# Designing a minibinder for a bacterial AbiEii/AbiGii toxin

The target is a bacterial nucleotidyl transferase of the AbiEii/AbiGii toxin family. Its site spans helices, loops and strands, with greasy patches and charged side chains. The binder has 68 residues in three helices. Every structure here is modelled, and every verdict on binding comes from a computed assessment of the interface, not a measurement.

Target sequence: MFQQLLEQIGLGLDTLGIPYMVIGGQAVLLYGEPRLTRDIDVTVGVGPDRVADLLRLAKERNWRVLSENPPDFVEKTMVLPCLEPTSGVRVDFIFSISAYERQALGRARRESIGKAQVCFASVEDIMIHKIVAGRPRDLEDARIIVAKQQTIDIDYVRHWLREFERGLSENFCGRFEAVWNAARGSK

Starting binder: MEDFEEIRKKIEKILEEMKKYGFSDEEIKRYERAIFDNIDKDPQKLALLLFSVQQYFLEFYRKLEEKQ

Folding the sequences together gives this model.
């Protein structure tokens, strides 16, 4: 876990008044087992109209912005990819507009990381992210989290996976049940 | 809250970027069909599609940067 970089992200976004949550591999380190990761993914609770504030933060922290025309890239893709050049760690900001993401941001939990309180997505929202992504590594991360966490609000996870199923014509609920059974039902 | 047309345009823009970075025609058509199949034009369901497309694009974009 990249303590100093997470501290800088948390303090910077709090100063800007931007709601956020750390997701992806850093959240897996929090809820699951340690594994090598070279990136920090951050969902920000603002749209692309706030890109100038994030570019200022990146400049203040000497992070390299990886897109050639950042405002245009963010408008098109809703992501701002950055690199911390000393460590080689990526810091990727993911802009959000969905009601799902807005309510997930409200469920984020603060964790003490060095001298800062850093917001991480809830374990349930990380489960949803991994099941929707559905790659073998994502499903393995999900299985480990299910095995290690005593309490997961299963009804919340199922509710949102049903919503994703309706929009995407995928069997996300079936995928979640397979992961759950692999973690709990084989014992 | 974004309306359906705004969200649809954002997804279409991301799909255009995905084409530039070598995503397969099959992957692109899957997302295009999901937009078309949103018969009730529910912007919240389309926003979930946007969330999925963003995550997939970011992972692919990282892999391209590693190869360079």
């Amino acid at each position: 876990m990249f303590q100093q970089l997470l501290e800088q992200i948390g303090l910077g976004l709090d100063t800007l008044g931007i709601p956020y949550m750390v997701i992806g591999g850093q959240a897996v380190l929090l809820y699951g087992e340690p594994r090598l990761t070279r990136d920090i993914d951050v969902t920000v609770g603002v749209g692309p109209d706030r890109v100038a504030d994030l570019l200022r933060l990146a400049k203040e922290r000497n992070w390299r912005v990886l897109s050639e025309n950042p405002p245009d890239f963010v408008e098109k893709t809703m992501v701002l990819p950055c690199l911390e050049p000393t460590s080689g760690v990526r810091v990727d900001f993911i802009f959000s507009i969905s009601a799902y993401e807005r309510q997930a941001l409200g469920r984020a939990r603060r964790e003490s990381i060095g001298k800062a309180q850093v917001c991480f997505a809830s374990v349930e929202d990380i489960m949803i992210h991994k099941i929707v992504a559905g790659r073998p590594r994502d499903l393995e991360d999900a299985r480990i989290i299910v095995a290690k966490q005593q309490t997961i609000d299963i009804d919340y996870v199922r509710h949102w996976l049903r919503e994703f199923e309706r929009g995407l014509s995928e069997n996300f609920c079936g995928r979640f049940e397979a992961v759950w059974n692999a973690a709990r039902g084989s014992k | 809250m974004e309306d359906f047309e705004e969200i649809r345009k954002k997804i279409e823009k991301i799909l255009e970027e995905m084409k530039k970075y070598g995503f397969s025609d099959e992957e692109i058509k899957r997302y295009e069909r999901a937009i078309f199949d949103n018969i009730d034009k529910d912007p919240q369901k389309l926003a979930l599609l946007l969330f999925s497309v963003q995550q997939y694009f970011l992972e692919f974009y990282r892999k391209l940067e590693e190869k360079q």

All mutations are in the binder. Each variant is built on and compared with the template, meaning the best design so far.

## Helix 3 and its neighbours

Q: Gln54 in helix 3 hydrogen-bonds to the target's backbone at Met78 and Phe95, while Tyr61 rests on target Phe73 and Pro81. How does Q54A/Y61F affect the bound state?

A: It is predicted to be greatly destabilised, with no reliable pose. Alanine cannot make those hydrogen bonds, a plausible cause, though Tyr61 also loses its hydroxyl.

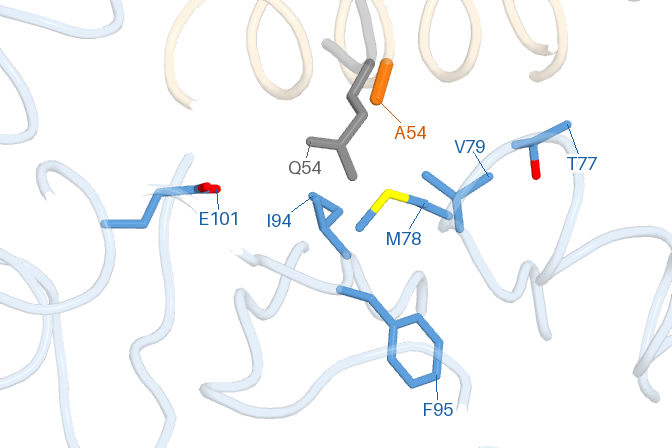
Q54A laid onto the template's pose near target Met78 and Phe95, with the old side chain gray, the new one orange and target residues blue. In every panel, a dashed line is a polar contact in that particular model; the text follows the consensus of the predictions, so the two can differ.

Q: Arg30 in helix 2 forms a salt bridge with target Glu170, and Glu66 in helix 3 has no steady partner. Does R30N/E66Y do anything to binding?

A: Not really; it is predicted to be neutral, so the template stays. Asn30 loses contact and Tyr66 only grazes target Arg38 and Asp39, suggesting that the bridge is dispensable.

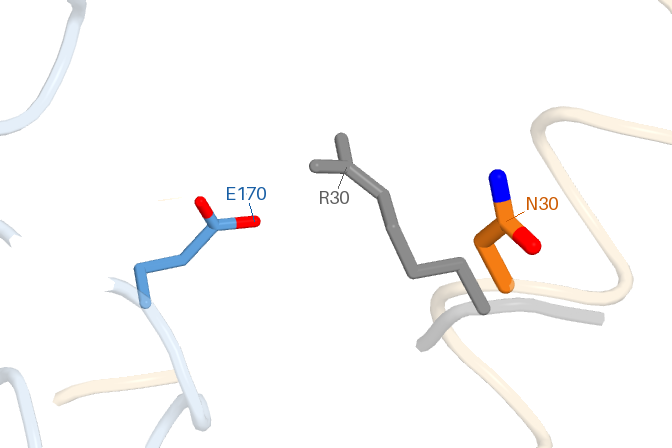
R30N beside target Glu170.

Q: Leu48 sits against target Tyr100, Glu163 and Phe164, and Leu58 against Asp92 and Ile94. Arg62 pairs with the target's Asp39, Asp41 and Asp92. Is L48A/L58K/R62F harmful or helpful?

A: Very harmful, by prediction, and the binder finds no dependable position. Two greasy contacts and the charge facing the aspartates change together, so any could be responsible.

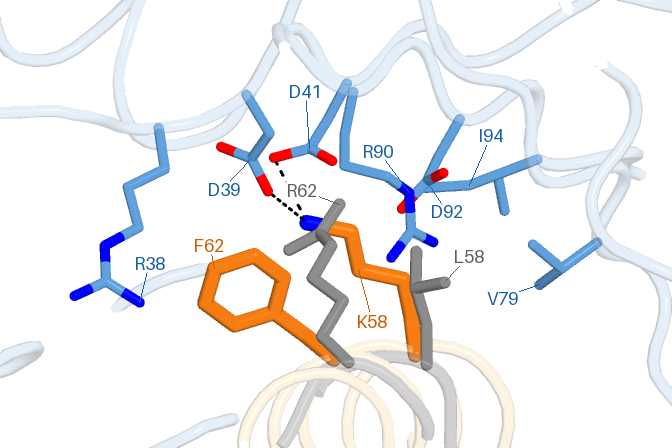
R62F and L58K near target Asp39, Asp41, Asp92 and Ile94.

Q: Glu17 in helix 1 pairs with target Lys76, Phe51 nestles among target Tyr100, Glu101, His129 and Phe164, and Arg62 meets the aspartates. If built, would E17K/F51I/R62H beat the template?

A: Probably not; it is predicted to fall far short, without a settled pose. Lys17 may repel Lys76, isoleucine may underfill the aromatic pocket, and histidine is mostly uncharged.

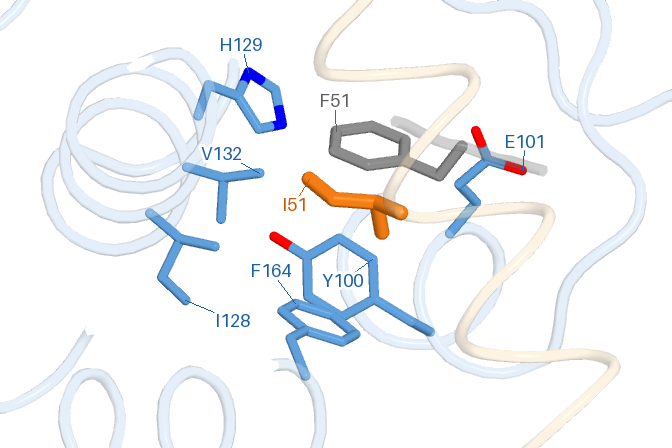
F51I among target Tyr100, Glu101, His129 and Phe164.

Q: Leu50 leans on target Ile97, while Glu66 makes no lasting contact. Does L50M/E66N send binding up, down or leave it flat?

A: Far down, in the prediction, with no credible pose. Flexible methionine might fit less snugly, but the contacts do not explain so large a drop.

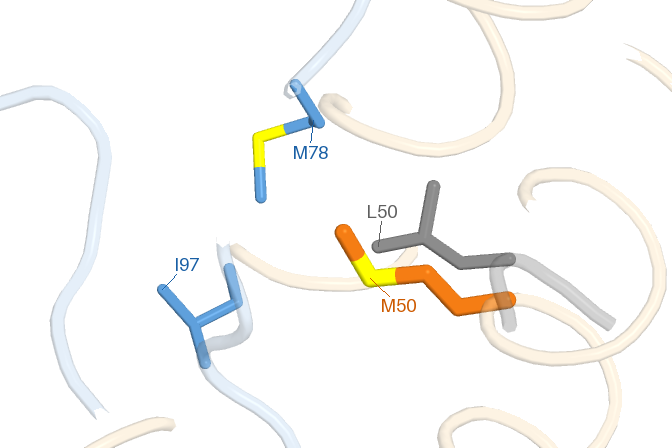
L50M beside target Met78 and Ile97.

## Helix 1 and the length of helix 3

Q: In helix 1, Lys13 pairs with target Glu75 and touches Lys76, while Ile14 lies on target Thr77. Which binds more strongly, K13E/I14E or the template?

A: The template, by a wide predicted margin; the variant cannot be placed reliably. Glu13 would probably repel Glu75, and Glu14 puts charge into a packing position.

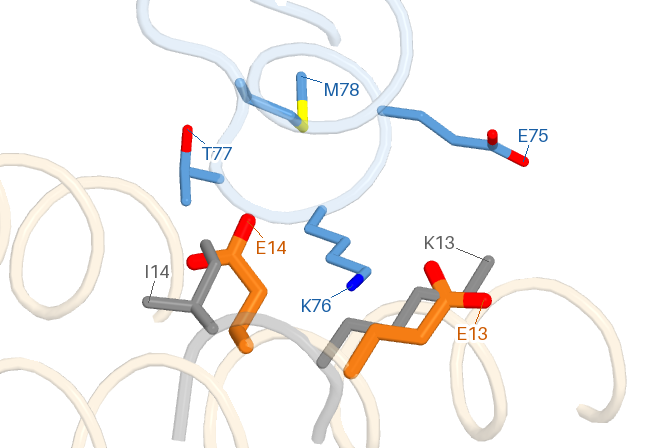
I14E and K13E laid onto the template's pose near target Glu75, Lys76 and Thr77.

Q: Gln54 bonds to the target's backbone, and Glu65, late in helix 3, touches target Arg90. What is the impact of Q54L/E65S on the bound state?

A: A large destabilisation is predicted, and no firm pose emerges. Leucine offers bulk but no hydrogen bonds, hinting that packing alone is insufficient at 54. Ser65 may also contribute.

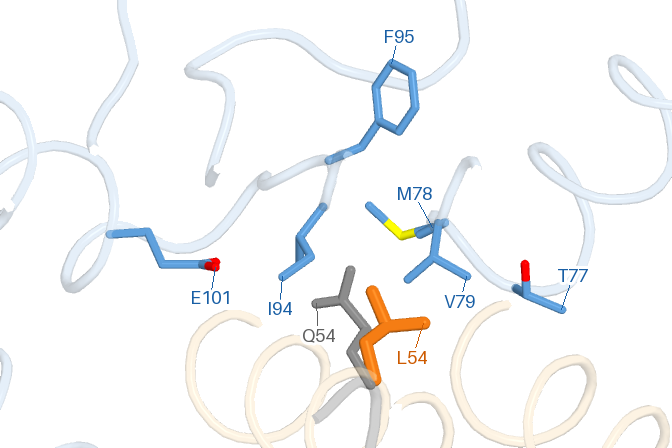
Q54L laid onto the template's pose near target Met78, Ile94 and Phe95.

Q: Met1, at the binder's tip, has no steady contact, and Gln44 in helix 3 just brushes target Ala99. Does M1A/Q44Y change binding at all?

A: Yes, it is predicted to weaken it greatly, leaving the pose uncertain. Such sparse contacts offer no clear explanation.

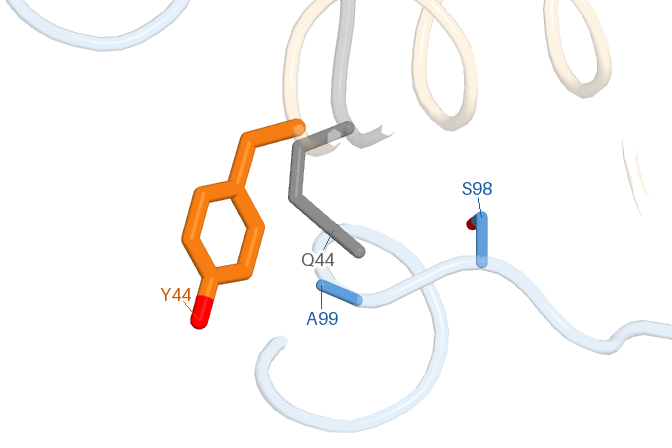
Q44Y near target Ser98 and Ala99.

Q: Gln54 meets the backbone of target Met78 and Phe95, and Arg62 meets the three aspartates. Does Q54E/R62Y help or harm?

A: It harms predicted binding severely, and no trustworthy pose results. Glutamate resembles glutamine in shape but cannot donate hydrogen bonds, while tyrosine removes the positive charge. Either could matter.

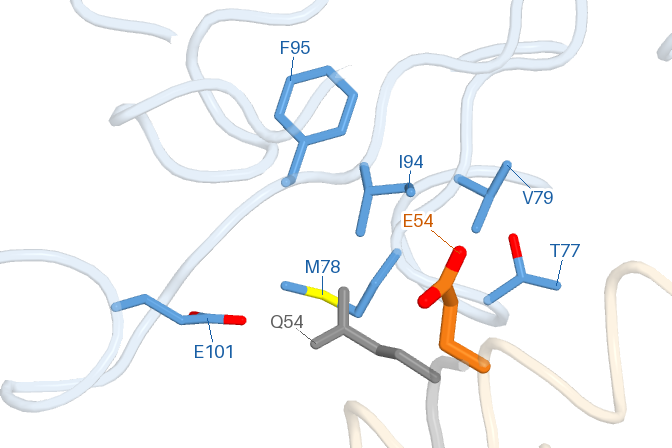
Q54E near target Met78, Phe95 and Glu101.

Q: Lys10 in helix 1 touches target Met78, Leu58 covers target Asp92 and Ile94, and Tyr61 meets target Phe73 and Pro81. Would K10L/L58N/Y61K outdo the template?

A: Probably not; it is expected to bind far more weakly, with no secure placement. Polar replacements at 58 and 61 likely spoil the packing, though Leu10's role cannot be separated.

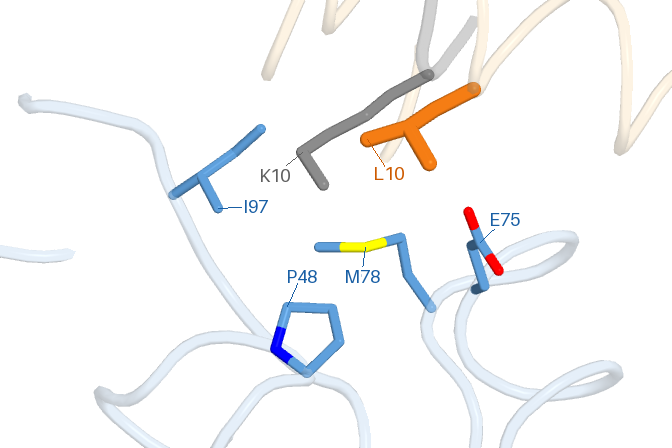
K10L near target Met78 and Ile97.

## The central face of helix 3

Q: Leu48 contacts target Tyr100, Glu163 and Phe164, Gln55 skims target Ile23 and Ile94, and Leu58 also meets Ile94. Up, down or flat for L48R/Q55G/L58E?

A: Sharply down, as modelled, with no convincing pose. Charges replace two packing leucines and glycine tends to loosen helices, all plausible causes.

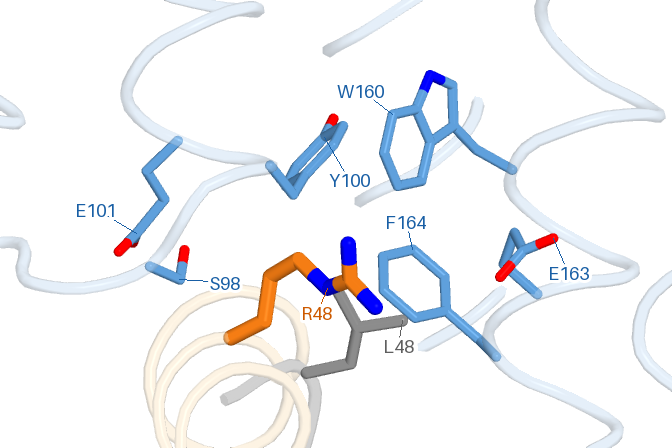
L48R near target Tyr100, Glu163 and Phe164.

Q: Gln55 hardly reaches target Ile23 and Ile94. Arg62 pairs with the aspartates and lies against target Asp39 and Arg90. How does Q55H/R62K rank against the template?

A: The variant is predicted to be much stronger and becomes the template. His55 packs against Ile94, as Gln54 now does too, while Lys62 keeps the salt bridges and the Arg90 contact. Better coverage of Ile94 with the charge preserved may explain it, though neither mutation is tested alone.

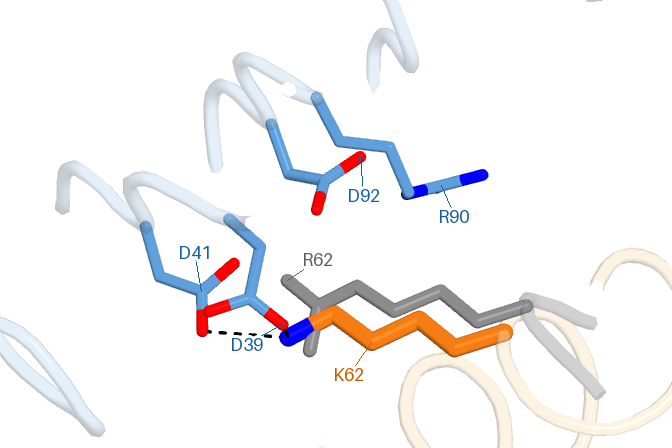
R62K among target Asp39, Asp41, Arg90 and Asp92.

Q: Gln54 keeps its backbone bonds and lies on target Met78 and Ile94. Glu59 touches target Arg135 but sits near the like-charged Asp41. What does Q54K/E59R do to the bound state?

A: It is predicted to be stabilised, and both mutations carry forward. Lys54 loses the Met78 hydrogen bond but retains the packing and the Phe95 bond, adding a salt bridge to target Glu101. Arg59 touches target Ala133 and Arg135, trading one like-charge neighbour for another. A donor at 54 that also pairs with Glu101 is a plausible source of the gain.

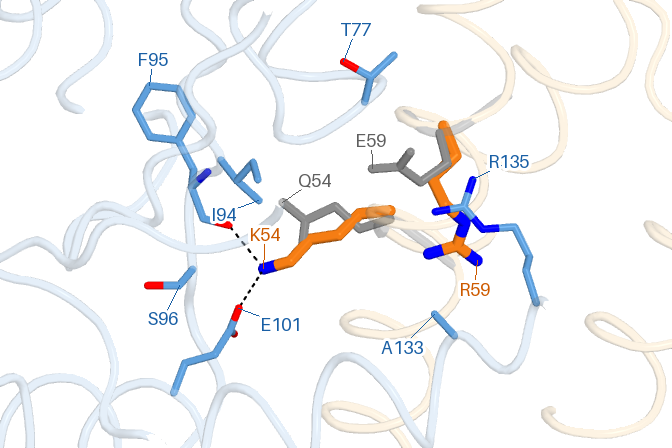
Q54K and E59R near target Phe95, Glu101, Ala133 and Arg135.

Q: Leu49 rests on target Leu168, and His55 on target Ile94. Does L49M/H55S make any difference to binding?

A: Yes, it is predicted to weaken it greatly, so the template stands. Met49 holds Leu168 and adds target Gly167, but Ser55 loses contact, and binder Phe57 leaves target Phe73 and Val79. Uncovering Ile94 may be costly, or methionine may shift the helix.

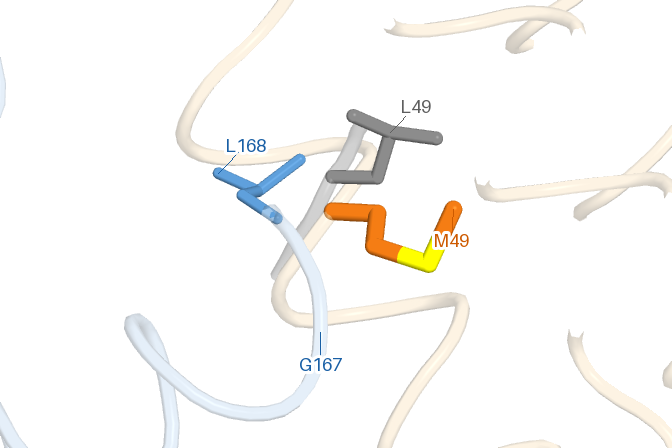
L49M beside target Gly167 and Leu168.

## The flanks of the interface

Q: In helix 1, Ile7 grazes target Ile97. Ile14 lies on target Thr77 and makes a backbone hydrogen bond with Lys76, which Glu17 holds by a salt bridge. Is I7E/I14S/E17H helpful or harmful?

A: Very harmful, the model suggests, with no reliable pose. Losing the bridge and two greasy side chains could weaken this edge or the binder's own fold.

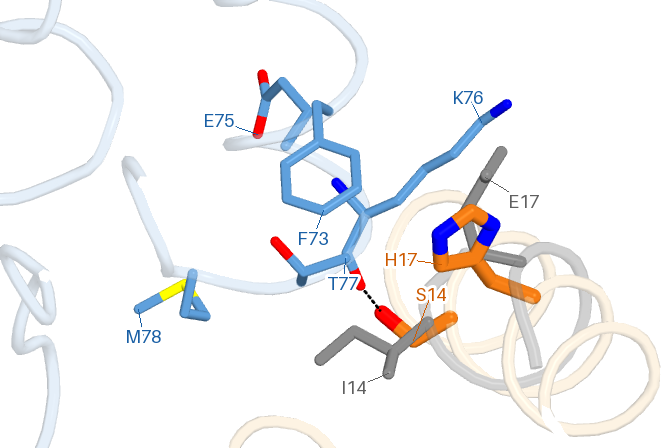
E17H and I14S near target Lys76 and Thr77.

Q: Lys19 in helix 1 has no steady partner, and Ala47 in helix 3 touches target Ser98. Would K19R/A47E beat the template if made?

A: Probably not; they are predicted to be even, and neither mutation is kept. Arg19 remains unengaged. Glu47 keeps Ser98 and bonds to the backbone of target Ala99, perhaps only repaying the cost of shedding water.

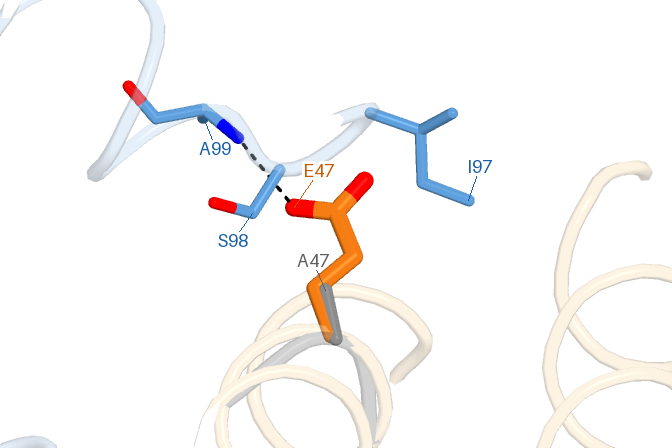
A47E beside target Ser98 and Ala99.

Q: Ala34 in helix 2 brushes target Gly167, Tyr56 has no steady contact, and Glu65 now only skims target Arg90. Which way does A34L/Y56E/E65M move binding?

A: Up, by prediction, making it the template. Leu34 packs against target Leu168, whose backbone gains a hydrogen bond from binder Arg30. Glu56 barely reaches target Ala133, and Met65 still skims Arg90. Enclosing Leu168 seems the likeliest reason, though the mutations come together.

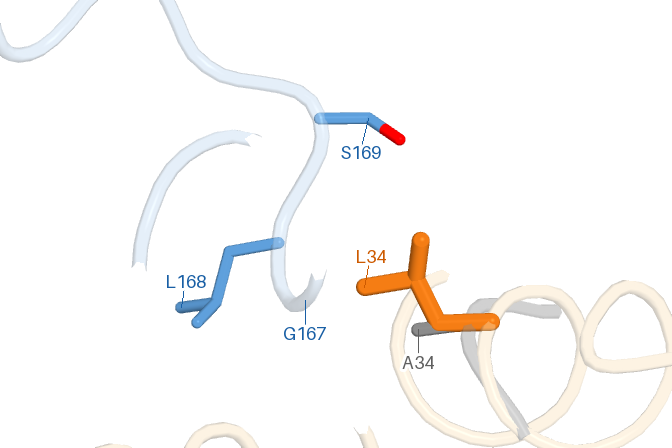
A34L near target Gly167, Leu168 and Ser169.

## The whole interface

The best design carries A34L/Q54K/Q55H/Y56E/E59R/R62K/E65M. It is predicted to bind far better than the start, with a confidently modelled interface.

Final binder: MEDFEEIRKKIEKILEEMKKYGFSDEEIKRYERLIFDNIDKDPQKLALLLFSVKHEFLRFYKKLMEKQ

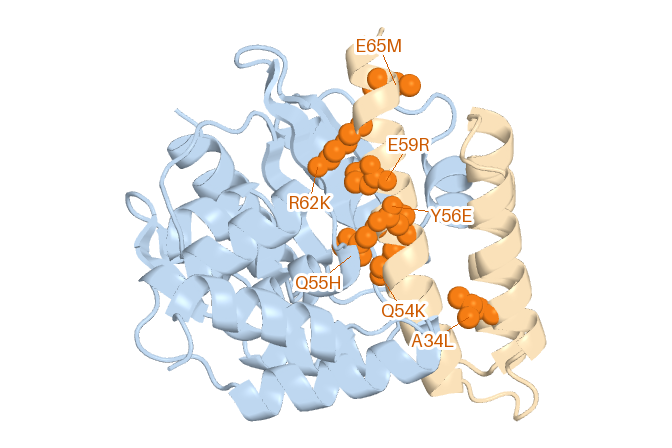
The final complex, with the target pale blue, the binder pale orange and changed side chains as orange spheres.

Q: What does this target want from a binder?

A: Mutations always come in groups here, so each position's role is an inference. The predictions favor a greasy face on helix 3: Leu48 and Phe51 against target Tyr100 and Phe164, Leu50 on Ile97, Leu58 on Ile94, and aromatic Phe57 and Tyr61 on Phe73. His55 adds cover for target Ile94, while Leu34 and Leu49 meet target Leu168.

They also favor a hydrogen-bond donor at 54, with lysine reaching both target Phe95 and Glu101, and a positive charge at 62 for the aspartates. In helix 1, they favor keeping Lys13, Ile14 and Glu17 against target Glu75, Thr77 and Lys76, respectively.

The predictions argue against small or charged replacements for the packing leucines, nonpolar or acidic residues at 54, very small ones at 55, uncharged rings at 62, and reversed charges at 13 and 17.